# A nanobody against a mandelate racemase-family domain

The binder covers a helix, the loop leading into it and a neighboring strand on a Chloroflexota protein containing a mandelate racemase/muconate lactonizing enzyme N-terminal domain. The helix presents aromatic side chains, while the strand offers both nonpolar surface and hydrogen-bonding groups.

Target sequence: MKITDIRLRQLTGTMEVDGTFMEERLVMPLDVYEEFRVQGPPAHGNQIDDNHYQLNQVFVQIDTDEGVSGISGPTMPGGTAFHVWEMRNFLIGRDPLATEFLWDIMHRKSVHGRQGEPMMAISLIDNALWDLKGKWF

Starting nanobody: QVQLQESGGGLVQPGGSLRLSCAASGSISSDYWMGWYRQAPGKQREPVAISFSAGYAWYAEPVKGRFTISRDNAQNKVYLQMNSLKPEDTAVYYCWLLDLETQTSSWGQGTQVTVSS

This is the structural model for those sequences.
């Protein structure tokens, strides 16, 4: 079995909100300090009008030559998704069932175990590989 | 198929500024990313700045605060404003587009940027 493609599946939709969209902002690590707290509703997407939001979500799909695919996500269309795209050519043709090996080489290719978006991208790919492995067995 | 045409490269002194432009033509979906990569002599091609859908931007660490990407969706153009240029910014700059509906990427032919005293 070999990886034949890694695809970024962006889903764009409109969410209708009945009344006020009143979710509190996600708690961030800096929110322990009052000066960094942002007030108001969290950003779930672009507001189109009073009752509608545009939502953009990205899913990672890993395809194989055996007709089995793995899926992970969602993530935002941003740096994490971009780093998945940047990893694509490195992974095509490799054995998707060798999850420990693939984790190690992705980590080493990203150099120094970098934090943030590159590590989140590796995690998305690993989750898709584990989803694929679960479907295969 | 998408064709990309870059312009705006050239020779500039350290601390100077340049603005790169890229126009996309052909069959382009409504949902795509555009941006810039660069390749310095003896180095691998590396991403510089990416404009995502919905106005998000990503910048490589060496260019944060100095480079600004902007996008004209009506004309399918992307711009890279490069300020406070350094000799290490010397490279061929390539326009890049990822069409998210077709899962295909396209590359421009590149424009040379040289930062030299």
């Amino acid at each position: 079995m070999k990886i034949t493609d890694i695809r970024l599946r962006q889903l764009t939709g409109t969410m209708e909100v009945d009344g006020t969209f009143m979710e509190e902002r996600l708690v961030m690590p800096l929110d322990v300090y009052e000066e960094f707290r942002v007030q108001g509703p969290p950003a779930h997407g672009n507001q189109i009008d009073d009752n509608h939001y545009q939502l953009n979500q990205v899913f990672v799909q890993i395809d194989t030559d055996e007709g089995v695919s793995g899926i992970s996500g969602p993530t935002m269309p941003g740096g994490t998704a971009f780093h998945v795209w940047e990893m694509r050519n490195f992974l095509i043709g490799r054995d998707p069932l060798a999850t420990e090996f693939l984790w190690d080489i992705m980590h080493r290719k990203s150099v120094h175990g970098r934090q943030g978006e590159p590590m989140m991208a590796i995690s998305l790919i690993d989750n898709a590989l584990w989803d694929l492995k679960g479907k295969w067995f | 198929q998408v064709q990309l045409q870059e312009s705006g490269g050239g020779l500039v002194q350290p601390g100077g500024s340049l603005r790169l432009s890229c126009a996309a033509s052909g069959s382009i979906s409504s949902d795509y990313w555009m941006g810039w990569y660069r390749q310095a002599p003896g180095k691998q091609r590396e991403p510089v700045a990416i404009s995502f859908s919905a106005g998000y931007a990503w910048y490589a660490e060496p260019v944060k605060g100095r480079f600004t990407i902007s996008r004209d969706n009506a004309q399918n153009k992307v711009y890279l404003q490069m300020n406070s240029l350094k000799p290490e910014d010397t490279a061929v700059y390539y326009c890049w587009l990822l069409d998210l509906e077709t899962q295909t990427s396209s590359w421009g032919q590149g424009t040379q940027v040289t930062v030299s005293s």

Every structure here, and every gain, loss or tie, is a computational estimate rather than a measurement. Numbering runs sequentially along each chain and follows no antibody scheme.

At the start, target Phe82 on the helix is surrounded by binder Trp33 from CDR1, Tyr37 and Pro47 from the framework, Ile50, Phe52 and Trp58 from CDR2, and Trp96 from CDR3. CDR3 also reaches the target's Trp85 and its strand residues Arg7, Leu8 and Gln10. Each round edits the best design so far, called the reference.

## The helix face and the strand edge

Round 1 makes Trp58→Arg/Trp96→Leu and scores far below the starting design. Both tryptophans lie against target Phe82 in the reference, and the variant has no reliable placement. Losing two broad rings around that phenylalanine is a plausible cause.

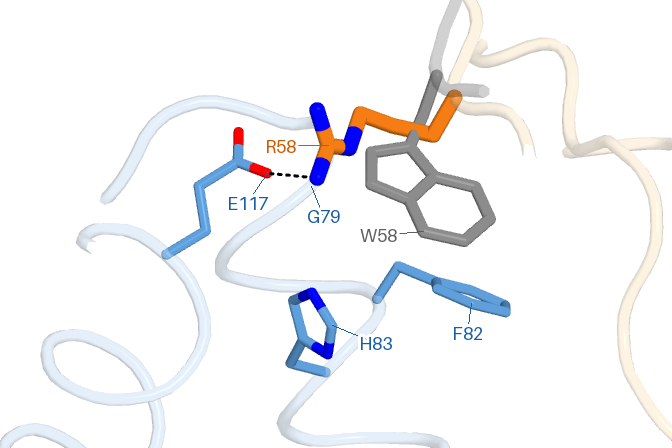
Trp58→Arg near target Gly79, Phe82, His83 and Glu117, with the old side chain gray, the new one orange and target residues blue. The close-ups each come from a single predicted structure, whose polar contacts are dashed; the text goes by what most predictions agree on, which may be fewer bonds.

Round 2, Gln103→Asn/Thr104→Glu in CDR3, is superior by the score. The shorter amide at 103 keeps its contacts with target Arg7 and Leu8, including a hydrogen bond to the Leu8 backbone, and adds target Trp85. Position 104 has no lasting contact before or after, and binder Ser53 and Leu100 lose their hold on target Gln10. Asparagine may fit better between strand and helix, though the added charge could also matter. Both edits enter the reference.

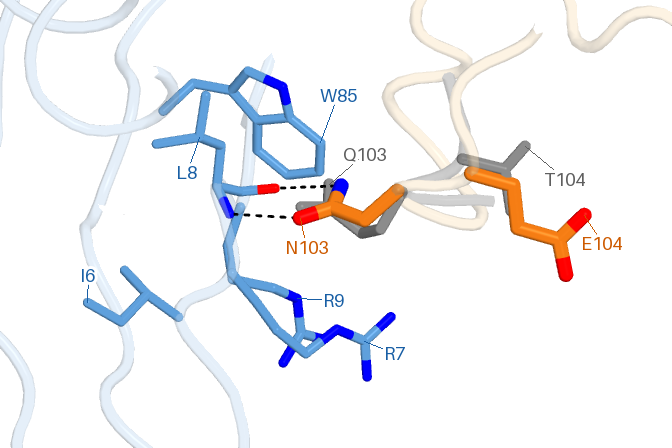
Gln103→Asn/Thr104→Glu beside target Arg7, Leu8 and Trp85.

In round 3, Leu98→Ala/Glu101→Asp scores about level with the reference, which is retained. Ala98 still meets target Trp85, and position 101 goes from grazing target Arg7 to bonding with it through the binder backbone. The binder shifts, regaining the Ser53 hydrogen bond and losing that of Asn103, so gains and losses may cancel.

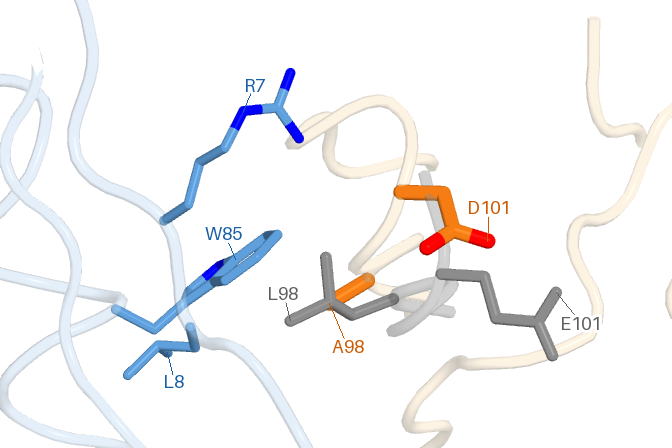
Leu98→Ala/Glu101→Asp with target Arg7, Leu8 and Trp85.

## CDR2 and the surrounding loops

With Phe52→Ser/Trp58→Asp in round 4, the modelled interaction gets much weaker. Both original rings rest on target Phe82, and neither replacement does. Ser52 bonds to the backbone of target Pro77, while Asp58 sits close to target Glu117. One hydrogen bond probably cannot repay the lost aromatic packing and the repulsion between carboxylates.

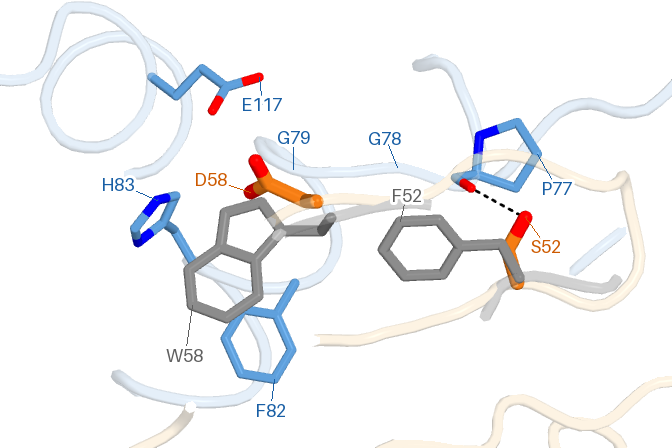
Phe52→Ser/Trp58→Asp among target Pro77, Phe82, His83 and Glu117.

Round 5 combines Tyr56→Asn/Leu100→Trp/Ser105→Leu and is computed to be strongly unfavorable. In the reference, Tyr56 leans on target Met76, while the two CDR3 residues only skim the surface. The model cannot place the variant with confidence, leaving the cause unresolved.

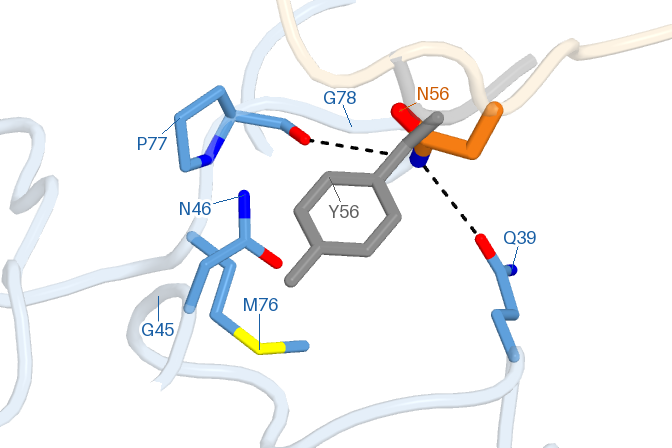
Tyr56→Asn near target Met76, Pro77 and Gly78.

Round 6, Asp31→Thr/Leu98→Arg/Leu100→Tyr, is far inferior by the score. Arg98 and Tyr100 touch more of the target strand than their predecessors, but position 31 loses its hydrogen bond to target Gln10, and Asn103 leaves target Leu8 for target Asp5. The larger side chains may push CDR3 out of its fit along the strand.

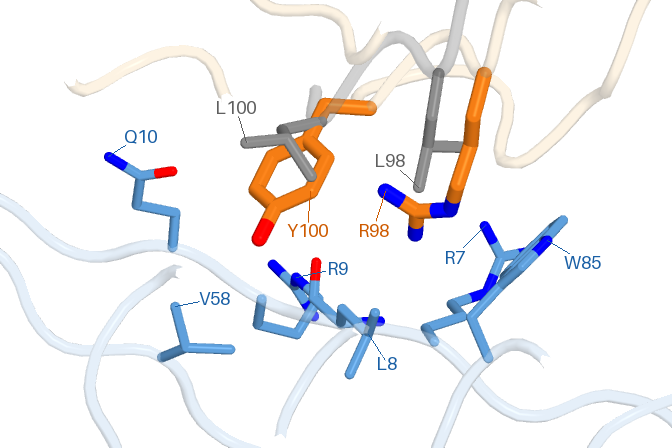
Leu98→Arg/Leu100→Tyr against target Leu8, Arg9, Gln10 and Trp85.

Asp31→Met/Ile50→Tyr, in round 7, makes the design less likely to bind, by the model. Met31 touches target Gln10 without aspartate's hydrogen bond. Tyr50 keeps contact with target Phe82, but binder Trp33 loses it, and Asn103 releases target Leu8. A bulkier residue at 50 may crowd the pocket around the phenylalanine.

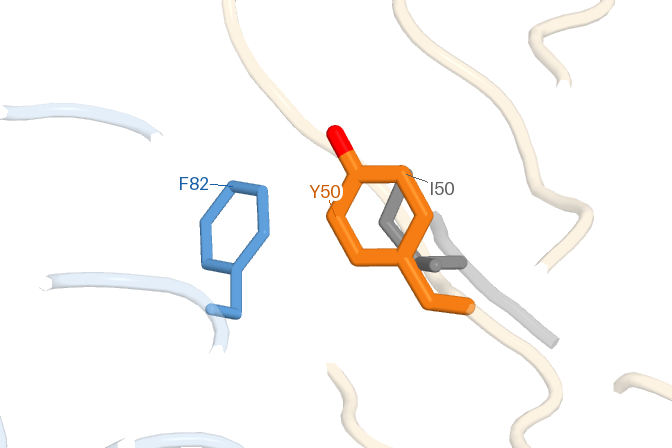
Ile50→Tyr next to target Phe82.

## Between target Phe82 and Leu8

Round 8 makes Phe52→Thr/Trp96→Val/Asn103→Asp and scores far below the reference. The original residues cover the target's loop at Pro77, its helix and its strand at Leu8. No dependable pose emerges for the variant, perhaps because small branched side chains cannot fill the space of two aromatic rings.

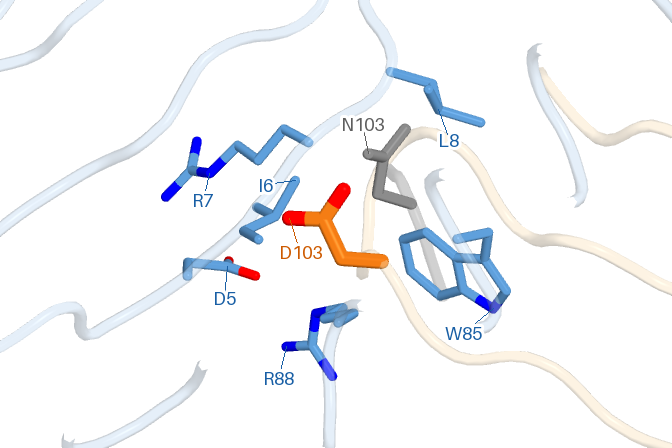
Asn103→Asp with target Arg7, Leu8, Trp85 and Arg88.

In round 9, Trp33→Glu/Leu100→Phe is computed to be highly unfavorable. Trp33 spans target Leu8, Pro77, Ala81 and Phe82, whereas Leu100 is peripheral. The variant's placement is uncertain, but a carboxylate would be expected to suit this nonpolar patch poorly, since burying it means giving up water.

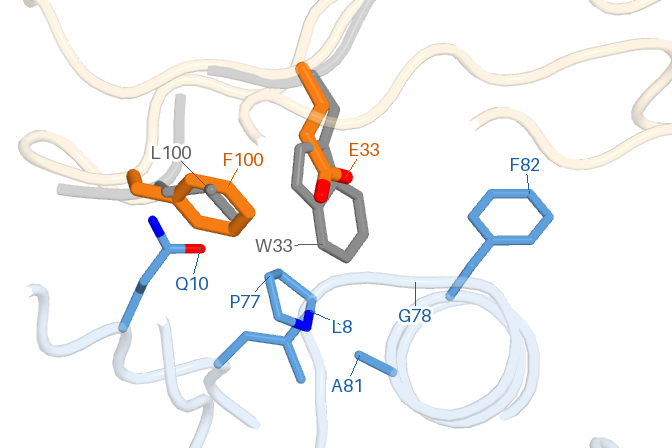
Trp33→Glu/Leu100→Phe laid onto the reference pose, near target Leu8, Gln10, Pro77 and Phe82.

The modelled interaction gets far weaker with round 10's Trp58→Val/Asn103→Ile. These edits remove a ring lying on target Phe82 and His83 and the amide beside target Leu8. With no trustworthy pose for the variant, the effects at helix and strand cannot be told apart.

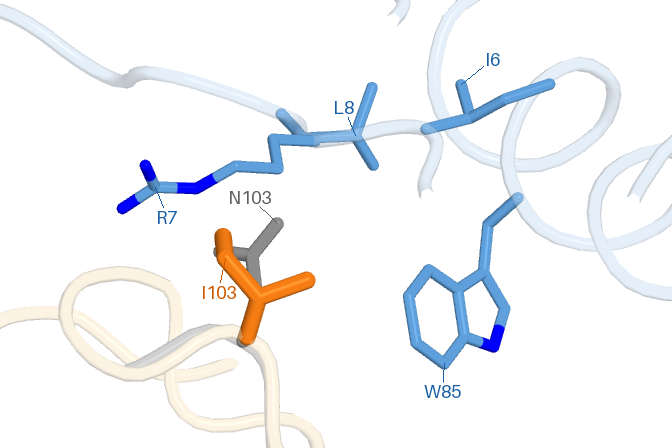
Asn103→Ile beside target Ile6, Arg7, Leu8 and Trp85.

Round 11, Trp33→Tyr/Ala54→Asn/Ser105→Trp, is greatly inferior by the score. Tyr33 leaves the nonpolar patch to bond with target Gln10, Asn54 stays marginal, and Trp105 settles on target Ala81 and Trp85. The binder shifts, separating Tyr37 from target Glu86 and Ile50 from target Phe82. The new contacts appear to come at the expense of central ones.

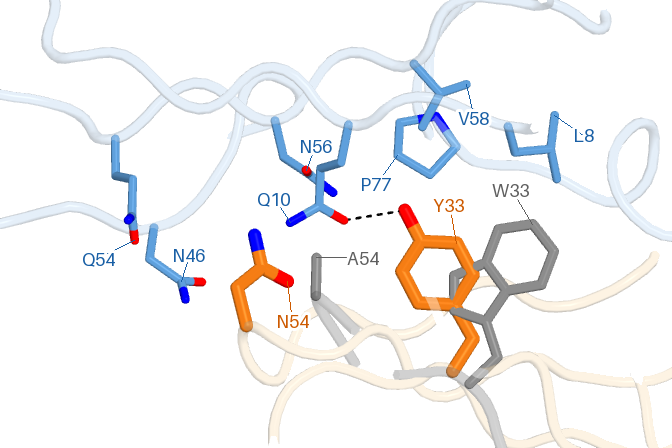
Trp33→Tyr/Ala54→Asn with target Leu8, Gln10, Gln54, Asn56 and Pro77.

Round 12 tries Trp33→Tyr/Leu100→Gln/Thr102→Ser, which scores below the reference. Gln100 gains a hydrogen bond to target Gln10, and position 102 still only grazes target Arg7. Tyr33 merely brushes the patch that tryptophan fills, suggesting that a single ring is too small to bridge strand and helix.

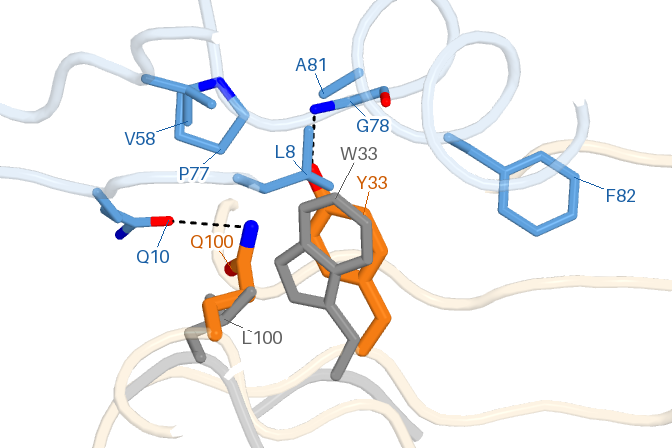
Trp33→Tyr/Leu100→Gln near target Leu8, Gln10, Ala81 and Phe82.

With Ile50→Phe/Tyr56→Asn/Asn103→Asp in round 13, binding is much less likely, by the model. Phe50 keeps contact with target Phe82 while binder Trp96 loses it, and binder position 56 trades target Met76 for a bond to the target Pro77 backbone. Asp103 forms a salt bridge with target Arg7 but gives up target Leu8 and Trp85. The charge pair seems insufficient to offset these losses.

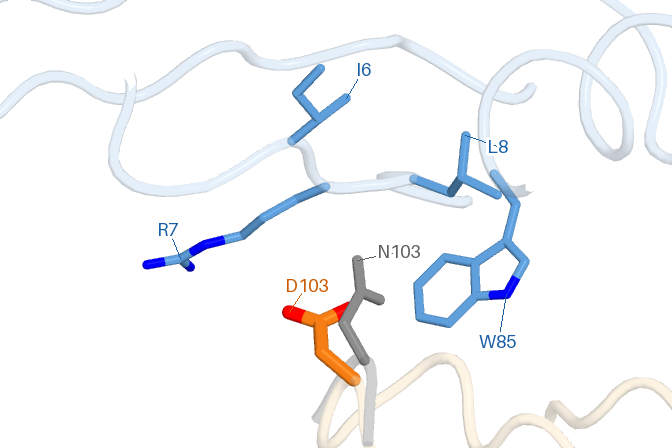
Asn103→Asp alongside target Ile6, Arg7, Leu8 and Trp85.

## The rim at target Gln10 and Trp85

Round 14 makes Ser30→Glu/Leu100→Met/Ser105→Glu and scores above the reference. Flexible Met100 lies against target Leu8 and Gln10, which leucine only skims. Glu105 reaches farther than serine, resting on target Trp85 and hydrogen-bonding to it, presumably at the indole NH. Binder Trp33 and Ser53 gain bonds to target Gln10, while position 30 still has no steady contact. The rim seems to fill without disturbing the center, though no edit is isolated. All three are carried forward.

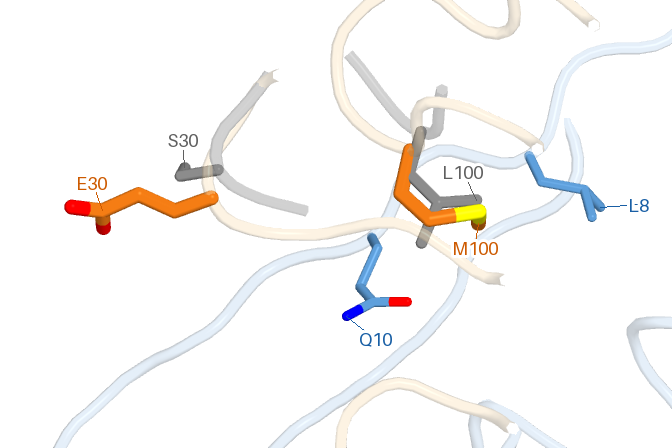
Ser30→Glu/Leu100→Met with target Leu8 and Gln10.

In round 15, Ser53→Gln/Leu98→Gly/Asn103→Gly is computed to be very unfavorable. Gln53 loses the bond to target Gln10, and Gly98 hardly reaches target Trp85. Gly103 exchanges asparagine's contacts for a backbone bond to target Arg88. Two glycines remove packing surface and probably loosen CDR3.

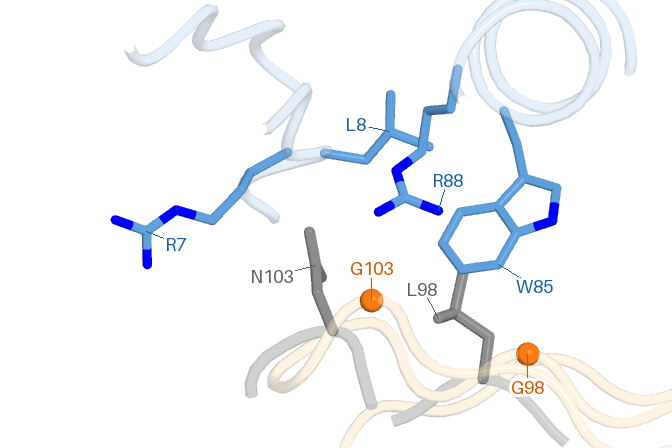
Leu98→Gly/Asn103→Gly near target Arg7, Leu8, Trp85 and Arg88.

Round 16 restores two starting residues, Met100→Leu/Asn103→Gln, and the modelled interaction gets weaker. Position 100 loses target Leu8, and position 103 loses target Trp85. Binder Asp31 bonds to target Gln10 in place of Trp33 and Ser53. This supports the methionine and asparagine as a pair, without dividing the credit.

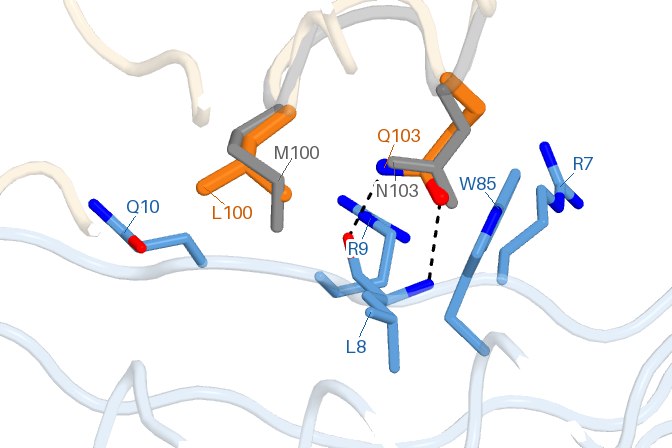
Met100→Leu/Asn103→Gln against target Arg7, Leu8, Gln10 and Trp85.

Round 17, Asp31→Ile/Ser53→Thr/Met100→Phe, is inferior by the score. Phe100 covers the same residues as methionine. Ile31 trades a hydrogen bond with target Thr12 for packing against target Gln10, which loses its bonds from binder positions 33 and 53. Nonpolar contact seems a poor substitute at these polar side chains.

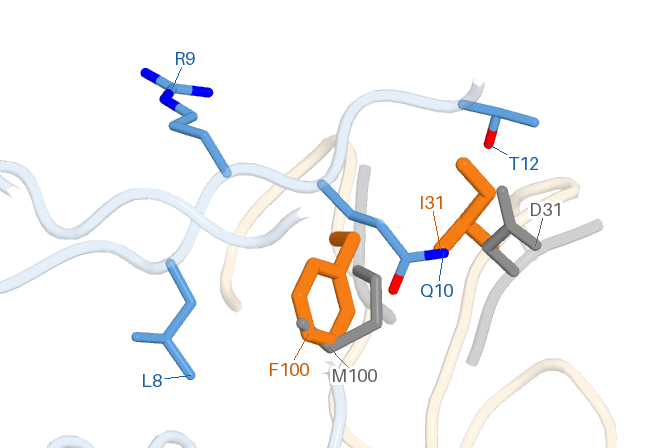
Asp31→Ile/Met100→Phe along target Leu8, Arg9, Gln10 and Thr12.

Ser53→Thr/Leu98→Tyr/Glu105→Leu, in round 18, scores far below the reference. Here Thr53 keeps the bond to target Gln10. Leu105 touches target Trp85 but has no side-chain acceptor for it, and Tyr98 spreads onto target Leu8 while binder Trp33 loses target Pro77 and Gln10. Crowding at 98 and the missing bond at 105 are both plausible causes.

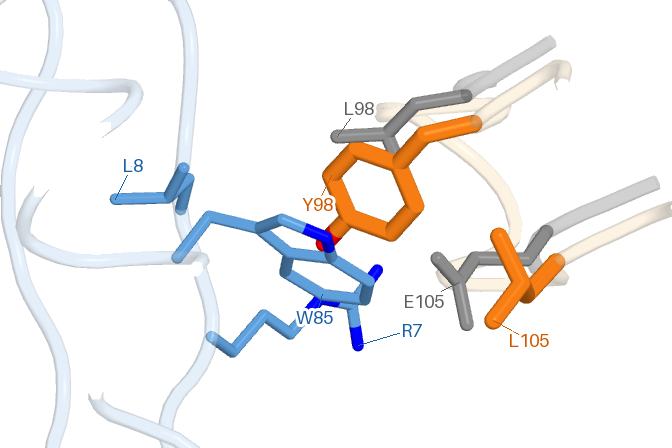
Leu98→Tyr/Glu105→Leu beside target Arg7, Leu8 and Trp85.

## The whole interface

The best design is that of round 14, carrying Ser30→Glu/Leu100→Met/Gln103→Asn/Thr104→Glu/Ser105→Glu. It scores above the start, and its interface is predicted with moderate confidence.

Final nanobody: QVQLQESGGGLVQPGGSLRLSCAASGSISEDYWMGWYRQAPGKQREPVAISFSAGYAWYAEPVKGRFTISRDNAQNKVYLQMNSLKPEDTAVYYCWLLDMETNEESWGQGTQVTVSS

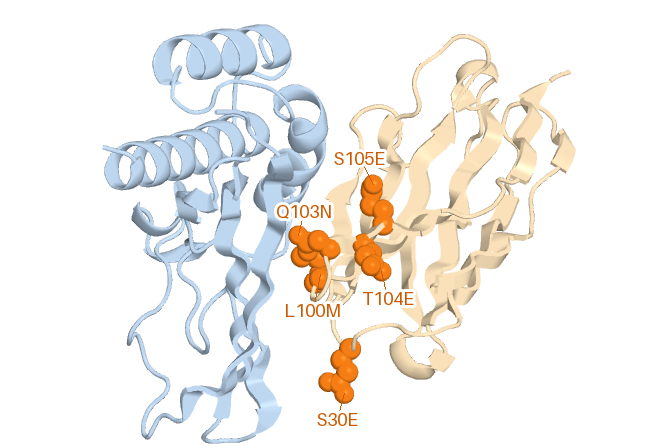
The final complex, with the target pale blue, the binder pale orange and side chains that differ from the start as orange spheres.

The predictions favor an aromatic enclosure for target Phe82, built from binder Trp33, Phe52, Trp58 and Trp96, with the smaller Ile50 beside them. Framework Tyr37 and Pro47 complete it but are untested. At the rim, they favor Met100 on the strand, the short amide of Asn103 at the target Leu8 backbone, and a hydrogen-bond acceptor, Glu105, at target Trp85. Small polar residues at 31 and 53 suit target Thr12 and Gln10, and position 98 accommodates leucine or alanine.

Because edits always come in groups, these preferences are inferences. The designs that the model disfavors shrink or charge the central aromatics, add bulk at 50 or 98, put glycines in CDR3, or gain peripheral contacts while loosening the hold on target Phe82 and Leu8.